# Side-chain swaps in a minibinder for mouse oligoribonuclease

The target was the exonuclease domain of mouse mitochondrial oligoribonuclease.

Target sequence: MVWVDLEMTGLDIEKDQIIEMACLITDSDLNILAEGPNLIIKQPDELLDSMSDWCKEHHGKSGLTKAVKESTVTLQQAEYEFLSFVRQQTPPGLCPLAGNSVHADKKFLDKHMPQFMKHLHYRIIDVSTVKELCRRWYPEDYEFAPKKAASHRALDDISESIKEL

Starting binder sequence: GAAMALVRFLMITFNVQDEEIRRMMEEAAERGEDGLERWARRVEAGEDDDEDETEEKRGFKRFLAKVIKHFLRLRRQ

In silico complex, binder last:
Amino acid sequence: MVWVDLEMTGLDIEKDQIIEMACLITDSDLNILAEGPNLIIKQPDELLDSMSDWCKEHHGKSGLTKAVKESTVTLQQAEYEFLSFVRQQTPPGLCPLAGNSVHADKKFLDKHMPQFMKHLHYRIIDVSTVKELCRRWYPEDYEFAPKKAASHRALDDISESIKEL
Amino acid sequence: GAAMALVRFLMITFNVQDEEIRRMMEEAAERGEDGLERWARRVEAGEDDDEDETEEKRGFKRFLAKVIKHFLRLRRQ
Repeated sequence: MVWVDLEMTGLDIEKDQIIEMACLITDSDLNILAEGPNLIIKQPDELLDSMSDWCKEHHGKSGLTKAVKESTVTLQQAEYEFLSFVRQQTPPGLCPLAGNSVHADKKFLDKHMPQFMKHLHYRIIDVSTVKELCRRWYPEDYEFAPKKAASHRALDDISESIKEL
Repeated sequence: GAAMALVRFLMITFNVQDEEIRRMMEEAAERGEDGLERWARRVEAGEDDDEDETEEKRGFKRFLAKVIKHFLRLRRQ
């Protein structure tokens, strides 16, 4: 399974861009097989300034906006590095994309990293599907489930969750 | 095994960060599906409660116990 976590400037596929990406590989038992890059992708200041108030606050608090402004990594360089990583670790067409709300990540990756996506299987493993089922099965108890931490870096979040297993 | 994979999956899915909860789930999963089911039943019965625990932590353990039992039941059908 190819686990990814993306940060974007927003959710509008026509306007918004990828600003952070992390990746790691697991087997079907969720053993970590390889840790991929964690890259902050350069975007124009004008795009960052045009984000919603929620995005500006959220990415400002995490320090991501500053890191994007200071980054030298282009989208093309990022795709090259992630593609090189998954090619080293997985057979072509075998591994699905995995993550939290990863259907949103997939839209952005299909548009902005099509060569990376060509290496993957077309199906996804989206943990948000399980969250939604549990919210319907146990609605009162579900409210005790913690929300995602506001300041997580993409790679650190994925690695931290799996490594503690 | 499948019990440990379920526990790992739920820890990722629900962002389980509490070290005691993680340890209890892993220890239960080491004893397979029967171990997980026994732990989940104890939690739901309140037999795993600690007087120093917050209501939020107790509620989260009960939620996880219900989810575990739900998946184990689906698998056995």

Every structure and binding outcome described here came from computation rather than experiment.

## Trial 1

Two swaps were made in the starting binder, the first template: Asn15 to Tyr in a loop and Phe63 to Leu in helix 4. Asn15 had only grazed the target, whereas Phe63 had rested against target Cys134, Tyr138, Asp141, Tyr142 and Ala145.

The pair was computed to be slightly favorable and became part of the template. Tyr15 settled against target Asp157, while Leu63 retained Asp141, Tyr142 and Ala145. A smaller hydrophobic side chain apparently sufficed there, though neither swap could be credited alone.

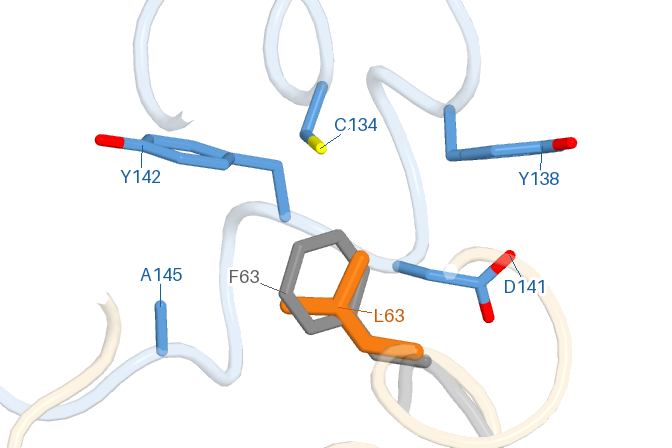
Phe63 to Leu, with the old side chain gray, the new one orange, and target Cys134, Tyr138, Asp141, Tyr142 and Ala145 blue. Throughout, dashed lines are the polar contacts of just the one model drawn; the text follows the consensus of the predictions, so the two can differ.

## Trial 2

Arg8 to Lys in helix 1 accompanied Glu30 to Ala in helix 2. Arg8 had touched target Leu30 and Leu165 and hydrogen-bonded to Asn31 and the Asp29 backbone. Binder Glu30 had no lasting target contact.

The computed result was slightly favorable, and both swaps were kept. Lys8 preserved the arginine's contacts except the Asp29 bond, and Ala30 stayed clear of the target, so the contacts did not explain the gain.

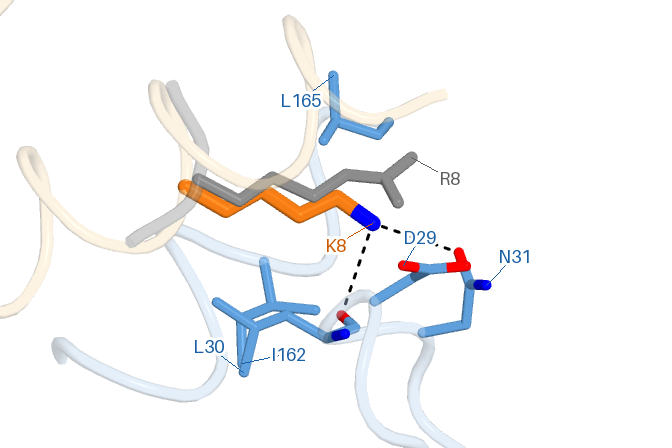
Arg8 to Lys beside target Asp29, Leu30, Asn31, Ile162 and Leu165.

## Trial 3

Tyr15 to Asn restored the original loop residue where the tyrosine had leaned on target Asp157.

This swap was computed to be neutral, so the template kept Tyr15. Asn15 also touched Asp157 and hydrogen-bonded to it, suggesting that a small polar group could substitute for the ring.

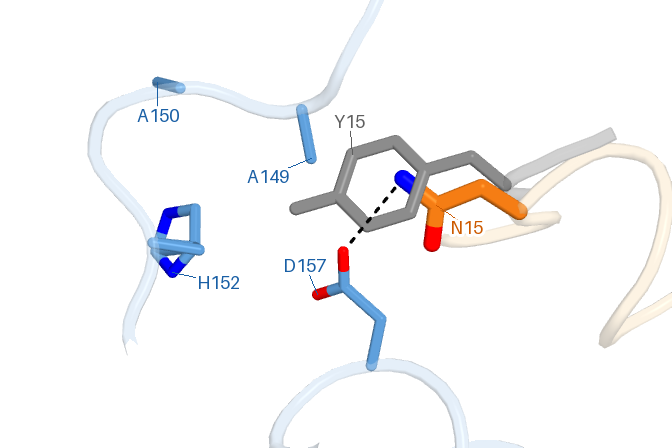
Tyr15 to Asn near target Ala149, Ala150, His152 and Asp157.

## Trial 4

In helix 1, Met11 to Leu replaced a side chain that only brushed target Ser161.

The computed effect was negligible, and Met11 stayed. Leu11 reached target Leu165, while binder Tyr15 and Gln17 gained hydrogen bonds to target Lys148 and His152, respectively. Either hydrophobic residue seemed acceptable, and the added bonds brought no predicted benefit.

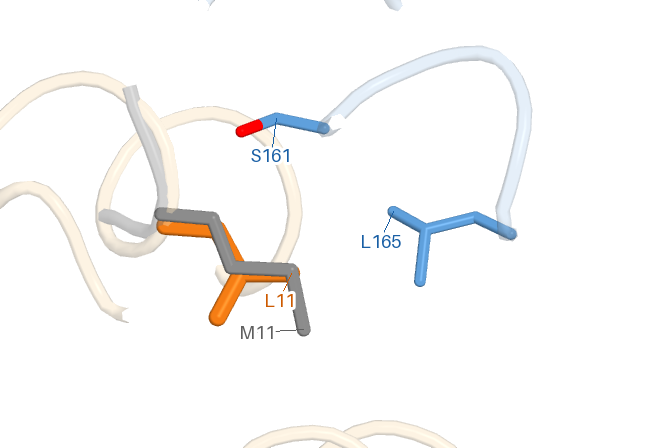
Met11 to Leu with target Ser161 and Leu165.

## Trial 5

Tyr15 to Thr was paired with Leu63 to Trp. The tyrosine had contacted target Asp157, and the leucine had sat against target Asp141, Tyr142 and Ala145.

The combination was computed to be strongly unfavorable and was discarded. The binder could not be placed reliably, leaving no contacts to interpret. Tryptophan may have been too bulky for a site that accepted leucine and phenylalanine, but the threonine could also have contributed.

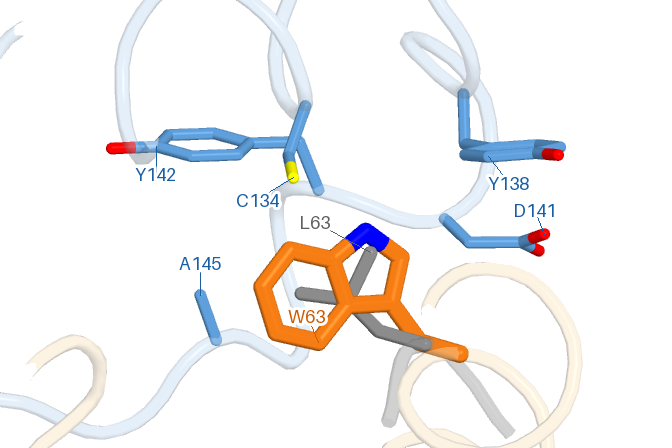
Leu63 to Trp with target Cys134, Tyr138, Asp141, Tyr142 and Ala145.

## Trial 6

Tyr15 to Asn and Leu63 to Phe reversed the first trial, replacing the tyrosine on target Asp157 and the leucine on target Asp141, Tyr142 and Ala145.

Computation found the reversal neutral, leaving the template unchanged. Asn15 still met Asp157, and Phe63 regained target Cys134 and Tyr138, while binder Arg62 lost a salt bridge to Asp141. These changes may have balanced out, and the first trial's small advantage looked marginal or dependent on context.

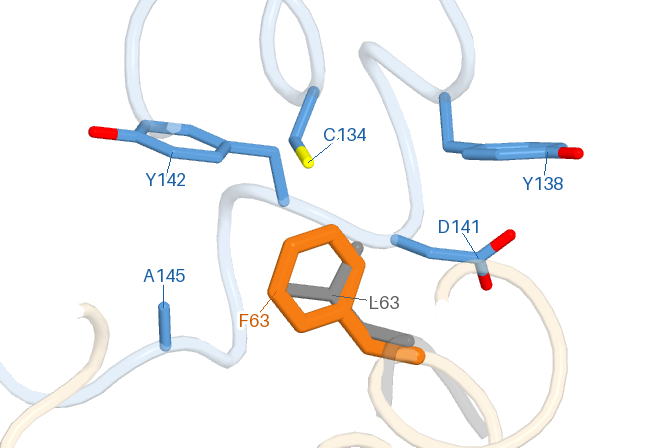
Leu63 to Phe among target Cys134, Tyr138, Asp141, Tyr142 and Ala145.

## Trial 7

Met4 to Phe in helix 1 came with Glu19 to Arg in helix 2. Met4 had touched target Leu165, and Glu19 had lain near the similarly charged target Glu164.

Together they were computed to be neutral, and neither was retained. Neither new side chain engaged the target steadily, although binder Val7 took up contact with Leu165. Any relief of charge repulsion was perhaps small or offset by the other swap.

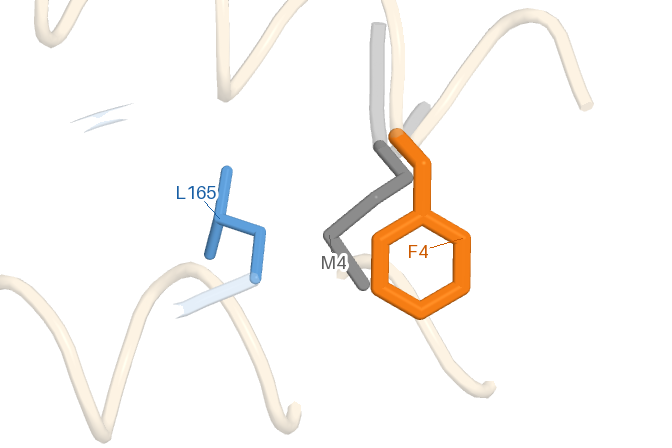
Met4 to Phe with target Leu165.

## Trial 8

Glu26 to Ile changed a helix 2 residue that lay against target Leu165.

Computed to be slightly favorable, the swap entered the template. Ile26 contacted target Ser161, Ile162 and Leu165, although binder Arg22 lost its salt bridge to target Glu164. A branched hydrocarbon probably suited this largely nonpolar patch better than a carboxylate, which is costly to shield from water.

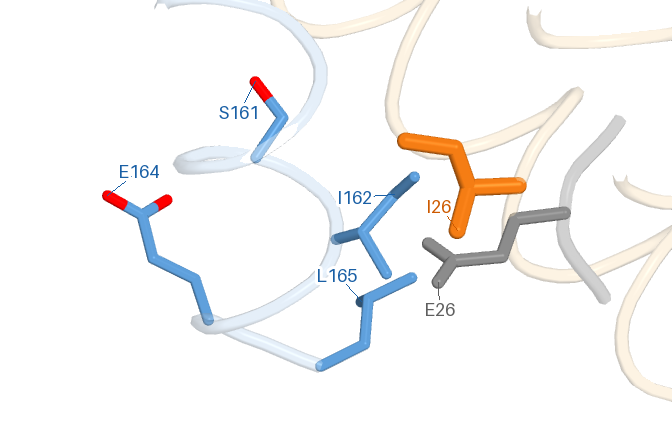
Glu26 to Ile beside target Ser161, Ile162, Glu164 and Leu165.

## Trial 9

Gly59 to Arg added a long, charged side chain to helix 4, where glycine had skimmed target Asp141 and Phe144.

The swap was computed to be unfavorable and was dropped. Arg59 nevertheless formed a salt bridge with Asp141 and lay against Phe144. Meanwhile, binder Lys8, Met11 and Ile12 lost contact with target Ile162, Ile158 and Leu155, respectively. Accommodating arginine may have shifted helix 1 at a cost that the new interactions did not repay.

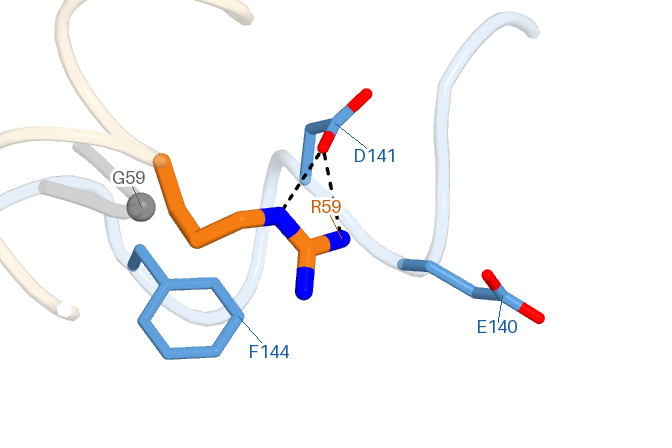
Gly59 to Arg near target Glu140, Asp141 and Phe144.

## Trial 10

Phe9 to Leu removed a helix 1 ring that had pressed against target Leu30 and Val130.

The computed outcome was favorable, and Leu9 joined the template. It made only glancing contact with target Leu30, Val127 and Val130, but binder Lys8 gained a hydrogen bond to the Leu30 backbone and contact with target Leu165. The smaller side chain may have let helix 1 seat more comfortably.

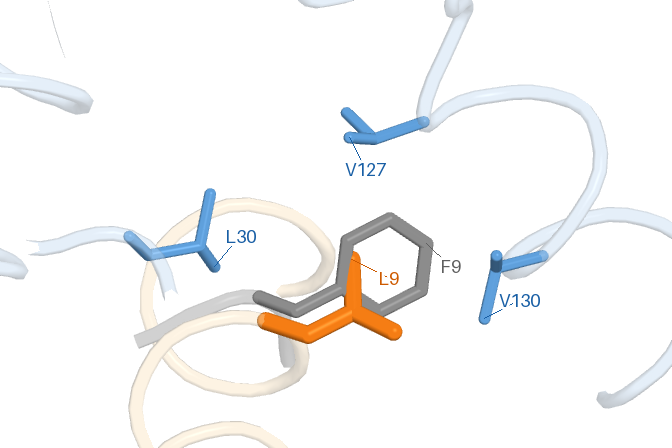
Phe9 to Leu with target Leu30, Val127 and Val130.

## Trial 11

Asp52 to Gly altered a binder loop residue with no persistent target contact.

This was computed to be neutral, and the template retained Asp52. Gly52 likewise stayed off the target. Despite some shifted contacts elsewhere, the position seemed too remote for its charge or flexibility to matter much.

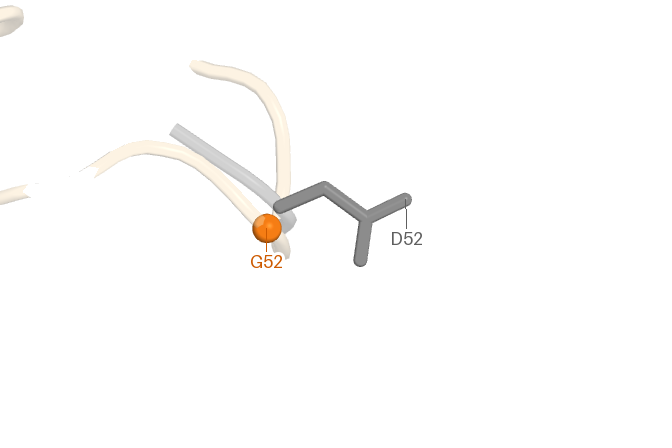
Asp52 to Gly, with no target residue near enough to be drawn.

## Trial 12

Helix 1 received Ala5 to Lys and Lys8 to Asn. Ala5 had touched target Asp29. Lys8 had lain along target Leu30, Ile162 and Leu165, hydrogen-bonding to Asn31 and the Leu30 backbone.

Computation rated the pair unfavorable, so the template stood. Lys5 formed a salt bridge with Asp29. Asn8 bonded to the Asp29 backbone and kept Ile162, but lost Leu30, Asn31 and Leu165. Asparagine plausibly lacked the reach of lysine or arginine, although its effect was not isolated.

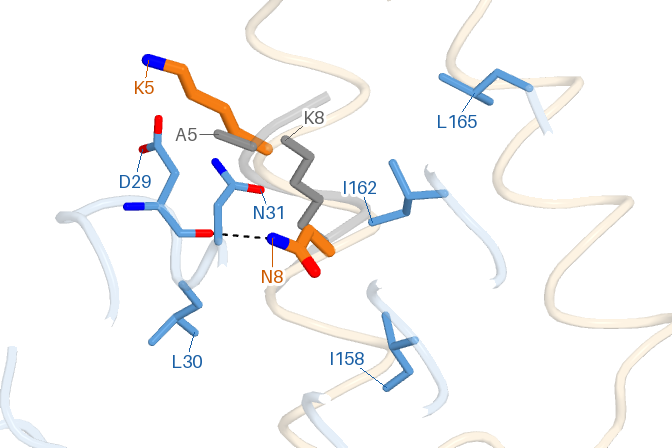
Lys8 to Asn and Ala5 to Lys with target Asp29, Leu30, Asn31, Ile158, Ile162 and Leu165.

## Trial 13

Ile26 to Glu was combined with Lys66 to Ala. In this template, Ile26 touched target Leu165, while Lys66 in helix 4 rested on target Tyr138 and formed a salt bridge with Asp141.

These swaps were computed to be unfavorable and were not carried forward. Glu26 scarcely reached target Glu164 and Leu165. Ala66 still met Tyr138, adding a hydrogen bond through its backbone, but lost Asp141. Both losses may have mattered, though only position 26 had been tested alone.

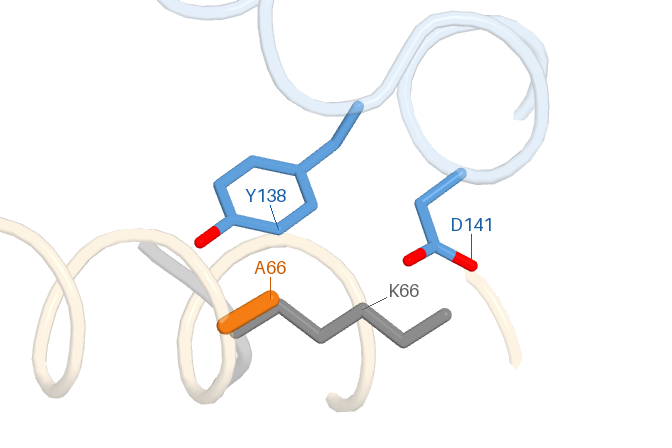
Lys66 to Ala beside target Tyr138 and Asp141.

## Trial 14

Helix 4 received Leu63 to Asp and Val67 to Tyr. Leu63 had contacted target Asp141, Tyr142 and Ala145, and Val67 had contacted target Cys134 and Tyr138.

The computed effect was strongly unfavorable, and both swaps were rejected. Asp63 lost Tyr142 and Ala145 and placed its negative charge beside Asp141. Tyr67 kept the valine's partners and hydrogen-bonded to the Tyr142 backbone. Repulsion and lost hydrophobic contact at position 63 were likely causes, though crowding by Tyr67 remained possible.

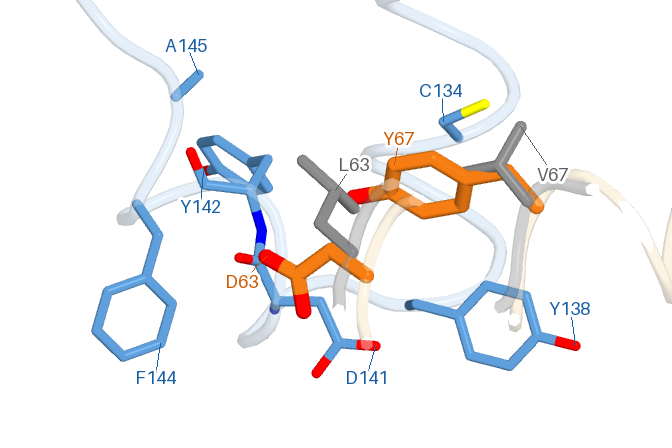
Leu63 to Asp and Val67 to Tyr among target Cys134, Tyr138, Asp141, Tyr142, Phe144 and Ala145.

## What the predictions favored

The best design emerged in trial 10, carrying Arg8 to Lys, Phe9 to Leu, Asn15 to Tyr, Glu26 to Ile, Glu30 to Ala and Phe63 to Leu. Relative to the start, this set was computed to be strongly favorable.

Final binder sequence: GAAMALVKLLMITFYVQDEEIRRMMIEAAARGEDGLERWARRVEAGEDDDEDETEEKRGFKRLLAKVIKHFLRLRRQ

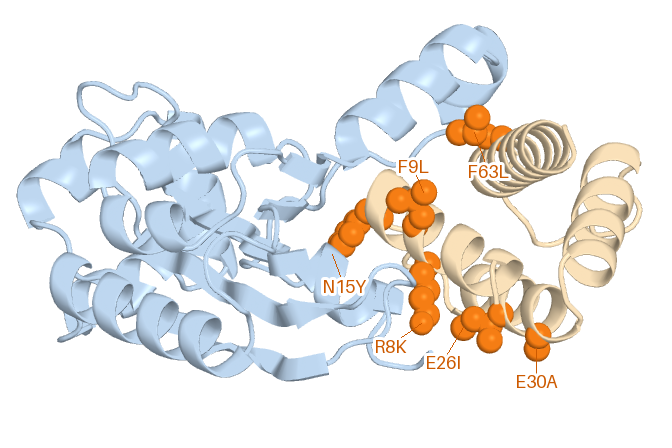
The final complex, with the target pale blue, the binder pale orange and the side chains that differ from the start as orange spheres.

Binder helices 1 and 4 carried most of the modelled interface. In helix 1, the predictions favored a long, positive side chain at position 8, reaching target Leu30 and Asn31, and leucine over phenylalanine at 9. In helix 2, they slightly preferred nonpolar Ile26 beside target Leu165. In helix 4, they favored designs with leucine or phenylalanine at 63 and Lys66 paired with target Asp141.

Binder Ile12, Phe14, Phe60 and Phe71 supplied further hydrophobic contact, and His70 hydrogen-bonded to target Tyr138, but none of these was varied. Position 15 accepted tyrosine or asparagine.

The predictions argued against arginine at binder position 59. With less certainty, because the swaps came in pairs, they also argued against shortening Lys8 or Lys66 and against an acidic or very bulky side chain at position 63.